The target was the C-terminal domain-containing protein of the microcin J25-processing McjB type from Shewanella, possibly represented by a single domain. Its site combined a hydrophobic patch, neighbouring acidic loops, basic residues on helices and the start of the chain.

Target sequence: MIFSKRVRAVFQNDRAKIDLPFFSGFPKNSCRGASIFLGYLLNARFPDSMIELIHGSNRYKNEHHYWLEVDGYIFDITADQFDQFSSPIYASLANPLQTYFSVIERSCVTKSYMGYALEETLKSDILRNLNVLLSSCKMPF

Starting antibody Fv: VH: QVQLVQSGAEVKKPGASVKVSCKAFGYTFTYYDIHWVRQAPGQGLEWVGWIYPGDGETNYAQKFQGRVTMTRDTSISTAYMELSRLRSDDTAVYYCARDMKFHDAFAIWGQGTMVTVSS VL: DIQMTQSPSSVSASVGDRVTIACRASESIENDANWYQQRPGKAPQLLIYAASYLASGVPSRFSGSGSGTDFTLTINSLQPEDFATYYCQQDDTEPFTFGGGTKLEIK

A model of the two together, with the target as the first chain:
Amino acid sequence: MIFSKRVRAVFQNDRAKIDLPFFSGFPKNSCRGASIFLGYLLNARFPDSMIELIHGSNRYKNEHHYWLEVDGYIFDITADQFDQFSSPIYASLANPLQTYFSVIERSCVTKSYMGYALEETLKSDILRNLNVLLSSCKMPF
Amino acid sequence: QVQLVQSGAEVKKPGASVKVSCKAFGYTFTYYDIHWVRQAPGQGLEWVGWIYPGDGETNYAQKFQGRVTMTRDTSISTAYMELSRLRSDDTAVYYCARDMKFHDAFAIWGQGTMVTVSS
Amino acid sequence: DIQMTQSPSSVSASVGDRVTIACRASESIENDANWYQQRPGKAPQLLIYAASYLASGVPSRFSGSGSGTDFTLTINSLQPEDFATYYCQQDDTEPFTFGGGTKLEIK
Repeated sequence: MIFSKRVRAVFQNDRAKIDLPFFSGFPKNSCRGASIFLGYLLNARFPDSMIELIHGSNRYKNEHHYWLEVDGYIFDITADQFDQFSSPIYASLANPLQTYFSVIERSCVTKSYMGYALEETLKSDILRNLNVLLSSCKMPF
Repeated sequence: QVQLVQSGAEVKKPGASVKVSCKAFGYTFTYYDIHWVRQAPGQGLEWVGWIYPGDGETNYAQKFQGRVTMTRDTSISTAYMELSRLRSDDTAVYYCARDMKFHDAFAIWGQGTMVTVSS
Repeated sequence: DIQMTQSPSSVSASVGDRVTIACRASESIENDANWYQQRPGKAPQLLIYAASYLASGVPSRFSGSGSGTDFTLTINSLQPEDFATYYCQQDDTEPFTFGGGTKLEIK
């Protein structure tokens, strides 16, 4: 999926211009914000898709992780923060995260975006900036 | 039934332009990219570019930049590819294809439009 | 641009044979390889996407494997309708590129 790869590239290469918590260290510790904003952008582009934010937990390590499920496909653009993964996950029918995390919550991405703890004007400014950055970030020929 | 139906064959002289149409049936036209792929006689497949009908965004292979224009008319679910300054080596069958929503694999193809460029 | 090198360029086989077609990418494309069948005078048809997933309606005798740079299409127990040209394609990085094709002929 080229669109989600463009979003990952913007998050990685322009992270200093994105006013999201923890993004200076992207992809580390950025999974919730990255997943929520990716999911919101995907919802705008594909309004007929069912997009859920997935909250997973590894109880033995007290670790938490967030990713998306979009029409049954797994998206995790911060998966490579973990040593077991060499790259992000884009539109995978397989869920390799299930060997490490148990799902403890699912919510639709629009609800998760509304509940994300930033002021509404800041969230709107971030989306506007992301759309500008995405328009100038095209894959080379 | 999901399908793409293309305009008929064209014969052009060098230096002319051609505009091929691709009408979509059986799905929401604005939700999927339309790609254009060409095949010269006896040759392999070559990607030309894509258009996203939802907002009209396009991306073209560098080889075609400056000569190709892709447009769409959402009111009739139709995509277009126009190739200008035609050369004899532009002679090919031109296909439109729809991708999968989350993969750029071409799941649905039009029947193809033969464009012949000869002096 | 990512080059897709396909081999062999042609293969001659009999109904019931098992055939394997190879495709190599010039740099890693992860699992972003697709396979198409094209019968003479017809548009290509998608067989395999994401290296190993069958497209809708494709018979189970077709399978795909590989990751990174090396990919294979396997056809188990060839049928008369399988004699066609096969193309690999990468969708990792634009421009999306195709292999040169493998013509599968009846022996």

Binder residues carry H: or L: for the heavy or light chain, target residues have no prefix, and numbering is sequential along each chain. All structures and outcomes were computed predictions, and binding was never measured. Each trial mutated the parent sequence, the best design so far, and only a higher-ranking variant replaced it.

## Trial 1

H:F102→W ranked level with the parent sequence. In CDR-H3, the phenylalanine lay against M1, F46, V70, Y73 and F75. Tryptophan kept most of this patch, reached L42 and hydrogen-bonded to D71, but lost the packing and backbone hydrogen bond with M1, apparently an even trade.

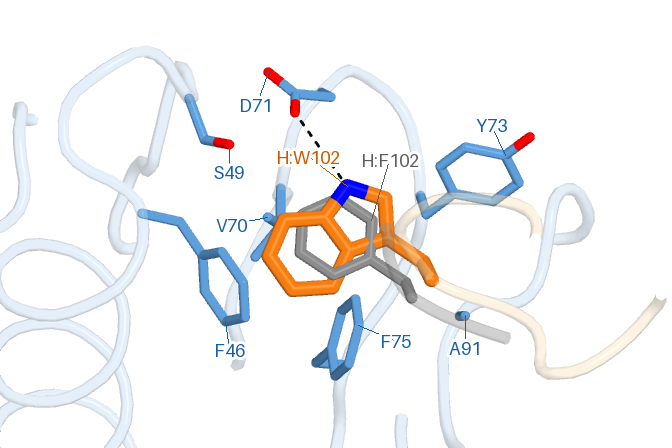
H:F102→W near F46, V70, Y73 and F75, with the old side chain gray, the new one orange and target residues blue. These views use one predicted model apiece and draw its polar contacts as dashes; the discussion ignores those that don't recur across predictions.

## Trial 2

H:K101→Q ranked far lower. This CDR-H3 lysine had rested on F46, formed salt bridges with D48 and D71, and hydrogen-bonded to S49. The variant could not be placed reliably, suggesting that positive charge beside these acidic loops helped anchor the binder.

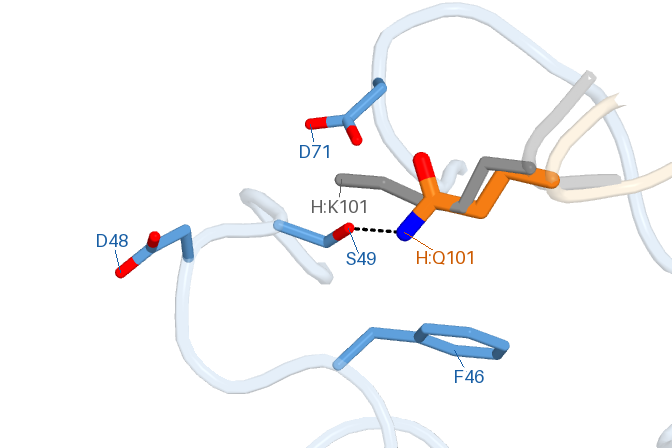
H:K101→Q beside F46, D48, S49 and D71.

## Trial 3

H:F102→R/L:E30→Q ranked much lower, with no dependable binding geometry. Putting a charge into the hydrophobic patch was a plausible cause, but the CDR-L1 glutamate, which had hydrogen-bonded to S87, changed too.

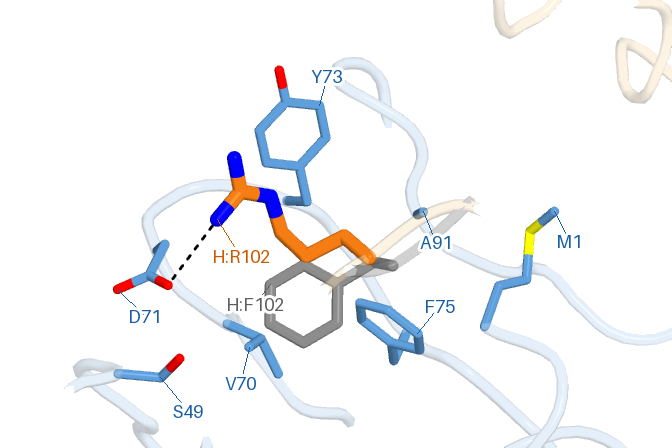
H:F102→R with M1, V70, Y73 and F75.

## Trial 4

H:Y52→F/H:T58→N ranked higher and became the parent sequence. In CDR-H2, phenylalanine still lay against R45 but lacked tyrosine's hydrogen bond to its backbone. Asparagine only grazed K138, where threonine had made a backbone hydrogen bond, while H:D104 gained contact with M1. These contacts did not readily explain the gain, and neither mutation was tested alone.

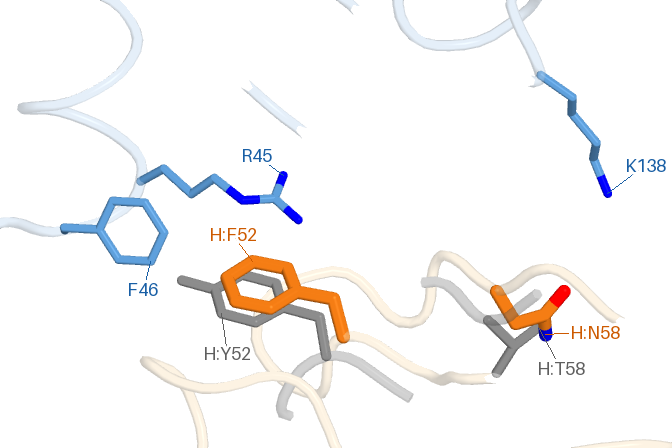
H:Y52→F/H:T58→N near R45, F46 and K138.

## Trial 5

With H:E57→T, the design ranked lower. The CDR-H2 glutamate had formed a salt bridge with R6, whereas the shorter, neutral threonine found no lasting partner. H:H103 also lost its contacts with A91.

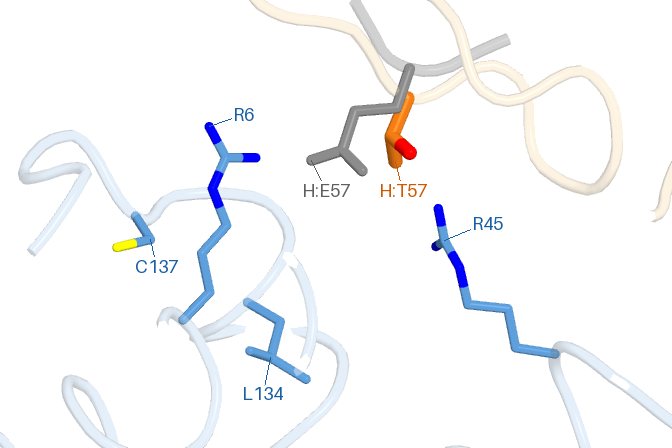
H:E57→T with R6, R45, L134 and C137.

## Trial 6

H:K101→D ranked far below the parent sequence, and its placement was uncertain. Lysine had paired with D48, so a short, negative side chain probably replaced attraction with repulsion.

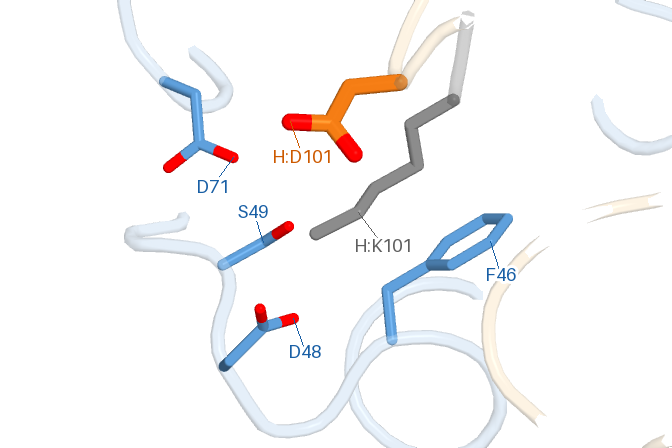
H:K101→D laid onto the earlier design's pose, beside F46, D48, S49 and D71.

## Trial 7

The H:E57→Y variant ranked lower. Tyrosine packed against R6, C137 and K138 but gave up the salt bridge. Together with the threonine result, this suggested that negative charge mattered more here than added surface contact.

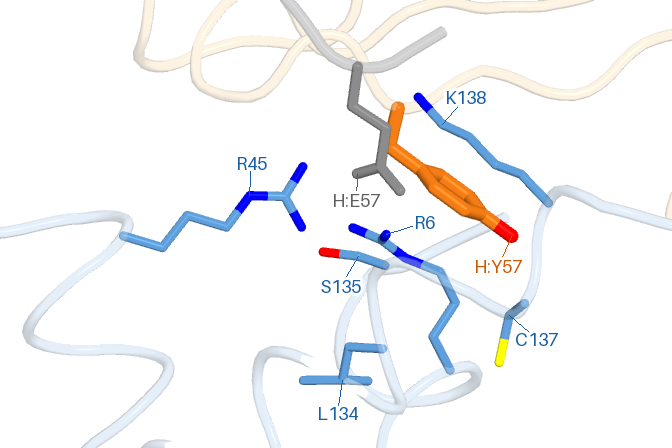
H:E57→Y near R6, R45, C137 and K138.

## Trial 8

H:K101→M/H:F102→Y ranked much lower and yielded no trustworthy pose. Methionine kept a long side chain without the charge that paired with D48, while tyrosine brought a hydroxyl to the hydrophobic patch. Charge loss fitted the earlier results, though either mutation could have contributed.

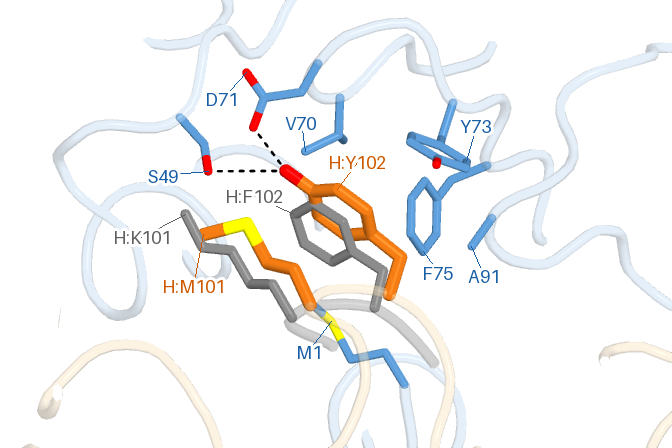
H:K101→M/H:F102→Y with S49, V70, D71, Y73 and F75.

## Trial 9

H:Y31→A/H:F52→W fell far lower in rank. The CDR-H1 tyrosine had covered P47 and D48, but alanine merely brushed F46. Tryptophan retained contact with R45. Lost tyrosine packing was the visible difference, although a cost from the larger ring could not be excluded.

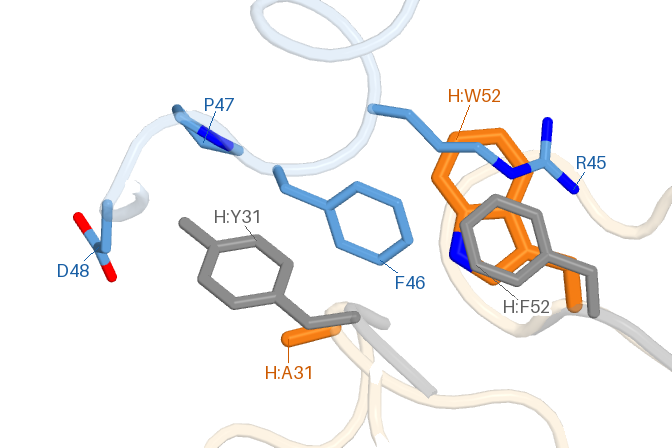
H:Y31→A/H:F52→W beside R45, F46, P47 and D48.

## Trial 10

L:E30→Y left the ranking essentially unchanged. A hydrogen bond to S87 gave way to packing against the same residue, so this loop seemed to accept either chemistry. Elsewhere, H:D55 gained a salt bridge with R45 and H:D104 lost contact with M1.

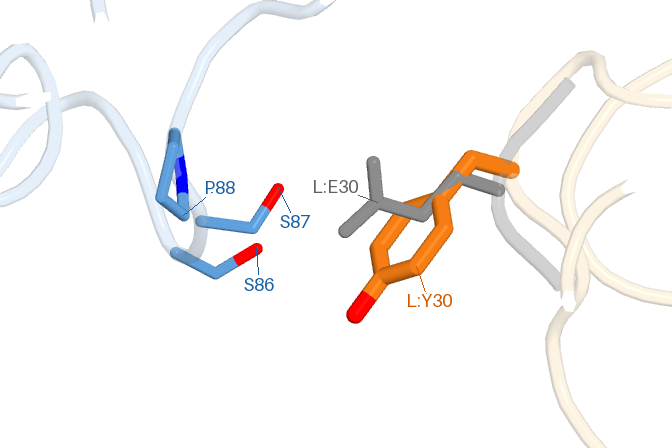
L:E30→Y near S86, S87 and P88.

## Trial 11

H:K101→R/L:Y53→R ranked lower. H:R101 kept lysine's contacts and added a salt bridge with D71, while L:R53 in CDR-L2 lay against L93 as tyrosine had. The loss of contacts between H:H103 and A91 may have mattered, but the decline could not be assigned to either mutation.

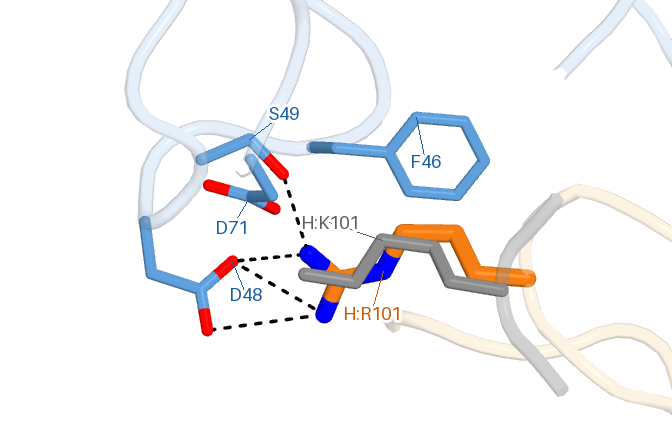
H:K101→R with F46, D48, S49 and D71.

## Trial 12

H:Y31→K ranked far lower, leaving the binder's position unresolved. Although acidic D48 was nearby, a flexible lysine apparently could not substitute for the ring lying across P47 and D48.

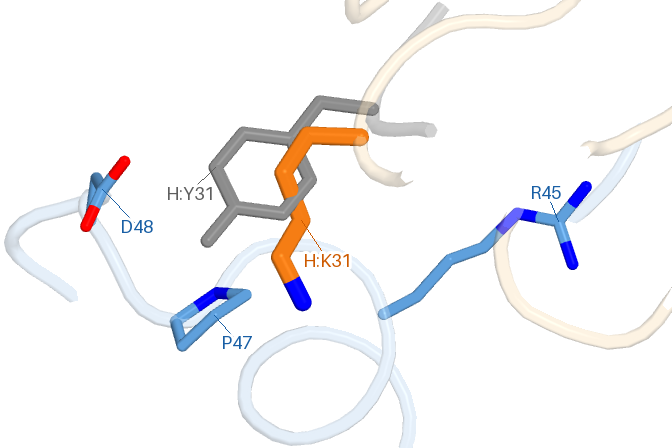
H:Y31→K beside R45, P47 and D48.

## Trial 13

H:H103→K/L:Y53→W ranked about the same as the parent sequence. In CDR-H3, lysine kept histidine's contact with Y73 but lost its packing and hydrogen bond with A91. Tryptophan still met L93. New contacts elsewhere, with M1, I2 and K138, may have compensated.

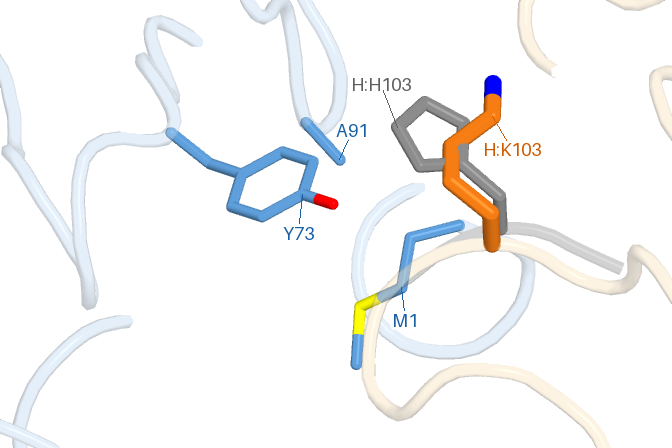
H:H103→K with M1, Y73 and A91.

## Trial 14

H:H103→R ranked higher and was carried forward. Arginine kept the Y73 contact and, unlike lysine, the hydrogen bond to the A91 backbone, while also reaching M1. Its length and hydrogen-bonding tip probably allowed it to span these residues. Elsewhere, H:W50 met I2, H:D55 paired with R45 and H:F102 regained its backbone bond with M1, although L:D32 lost its salt bridge with K5.

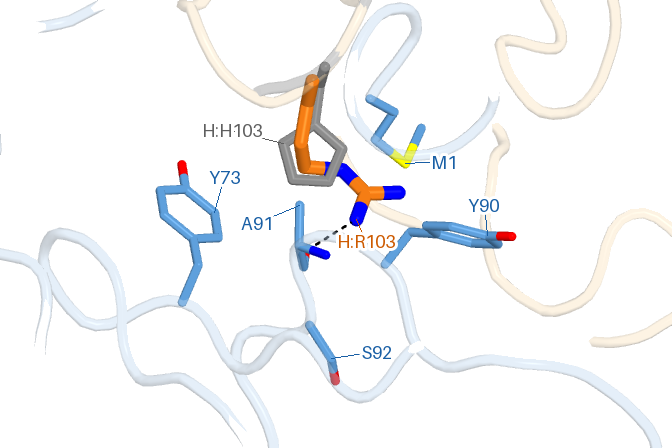
H:H103→R near M1, Y73, Y90, A91 and S92.

## Trial 15

H:Y31→S/H:D104→S made no clear difference to the ranking. H:S31 exchanged ring packing for a hydrogen bond to D48, perhaps explaining why this small residue was tolerated. In CDR-H3, H:S104 only skimmed I2, against which aspartate had packed. Opposing effects of the two mutations remained possible.

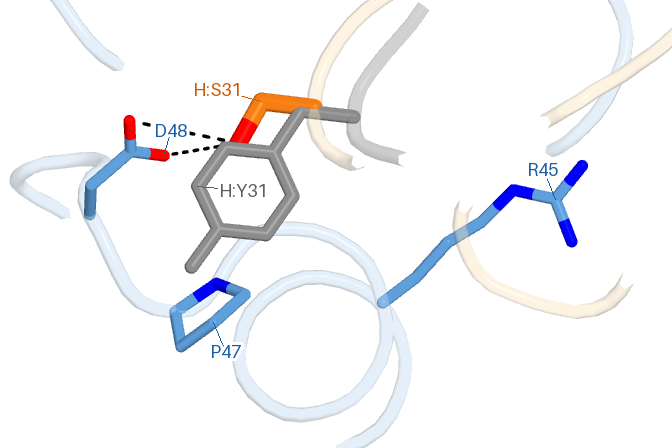
H:Y31→S beside R45, P47 and D48.

## Trial 16

H:K101→Q, repeated in the newer parent sequence, ranked lower. Glutamine stayed against F46 but lost the D48 salt bridge and S49 hydrogen bond. The penalty was smaller than in trial 2, possibly because the intervening mutations helped hold the binder in place.

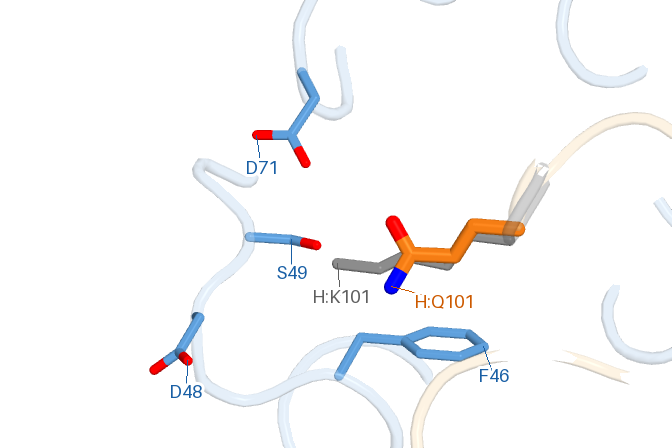
H:K101→Q with F46, D48, S49 and D71.

## Trial 17

H:D104→Q ranked higher and was kept. Glutamine preserved the packing against I2 and added hydrogen bonds to the backbones of M1 and I2, while H:R103 gained packing against A91. A longer side chain whose amide can both donate and accept hydrogen bonds probably suited this stretch of backbone better than aspartate.

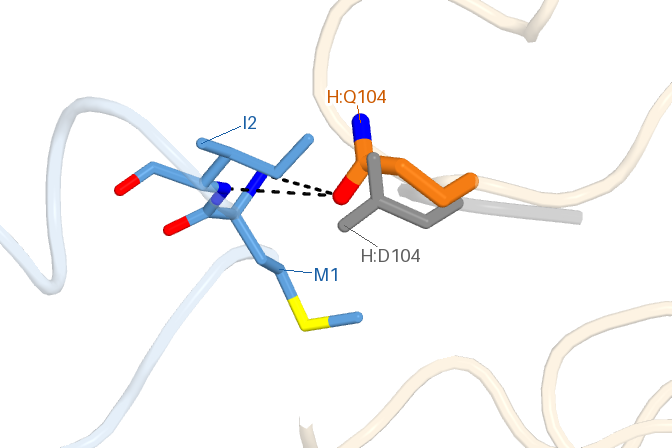
H:D104→Q beside M1 and I2.

## The final design and what the predictions favored

The best design carried H:Y52→F/H:T58→N/H:H103→R/H:D104→Q. It ranked far higher than the start, and its interface was predicted with confidence.

Final sequence: VH: QVQLVQSGAEVKKPGASVKVSCKAFGYTFTYYDIHWVRQAPGQGLEWVGWIFPGDGENNYAQKFQGRVTMTRDTSISTAYMELSRLRSDDTAVYYCARDMKFRQAFAIWGQGTMVTVSS VL: DIQMTQSPSSVSASVGDRVTIACRASESIENDANWYQQRPGKAPQLLIYAASYLASGVPSRFSGSGSGTDFTLTINSLQPEDFATYYCQQDDTEPFTFGGGTKLEIK

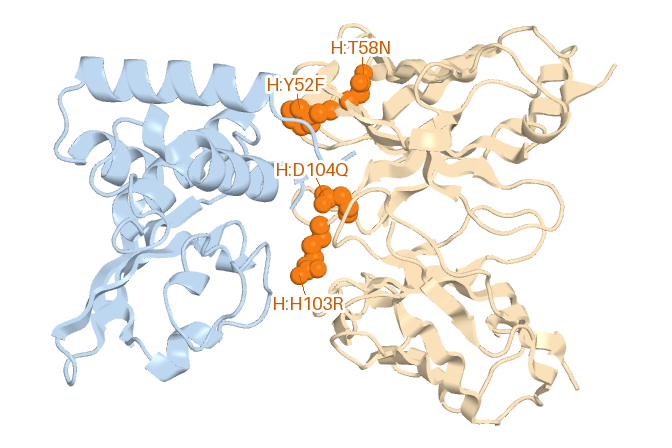
The whole final complex, with the target pale blue, the binder pale orange and side chains that differ from the start as orange spheres.

The predictions favored an interface built around CDR-H3: lysine at H:101 beside D48, phenylalanine or tryptophan at H:102 on the hydrophobic patch, arginine at H:103 spanning M1 and A91, and glutamine at H:104 bonding to the backbone of M1 and I2.

Around that core, they favored glutamate at H:57 facing R6 and tyrosine at H:31 over P47 and D48, with serine tolerated in one combination. H:F52 and H:N58 were supported only as a pair. The light chain contributed L:D92 against K5 and L:F96 against I2, both untested, while L:30 accepted either glutamate or tyrosine.

The predictions argued against removing or reversing the charge at H:101, giving up the acid at H:57, or placing lysine at H:31. Arginine at H:101 or H:102 and alanine at H:31 also looked unfavorable, though each was tried only alongside another mutation.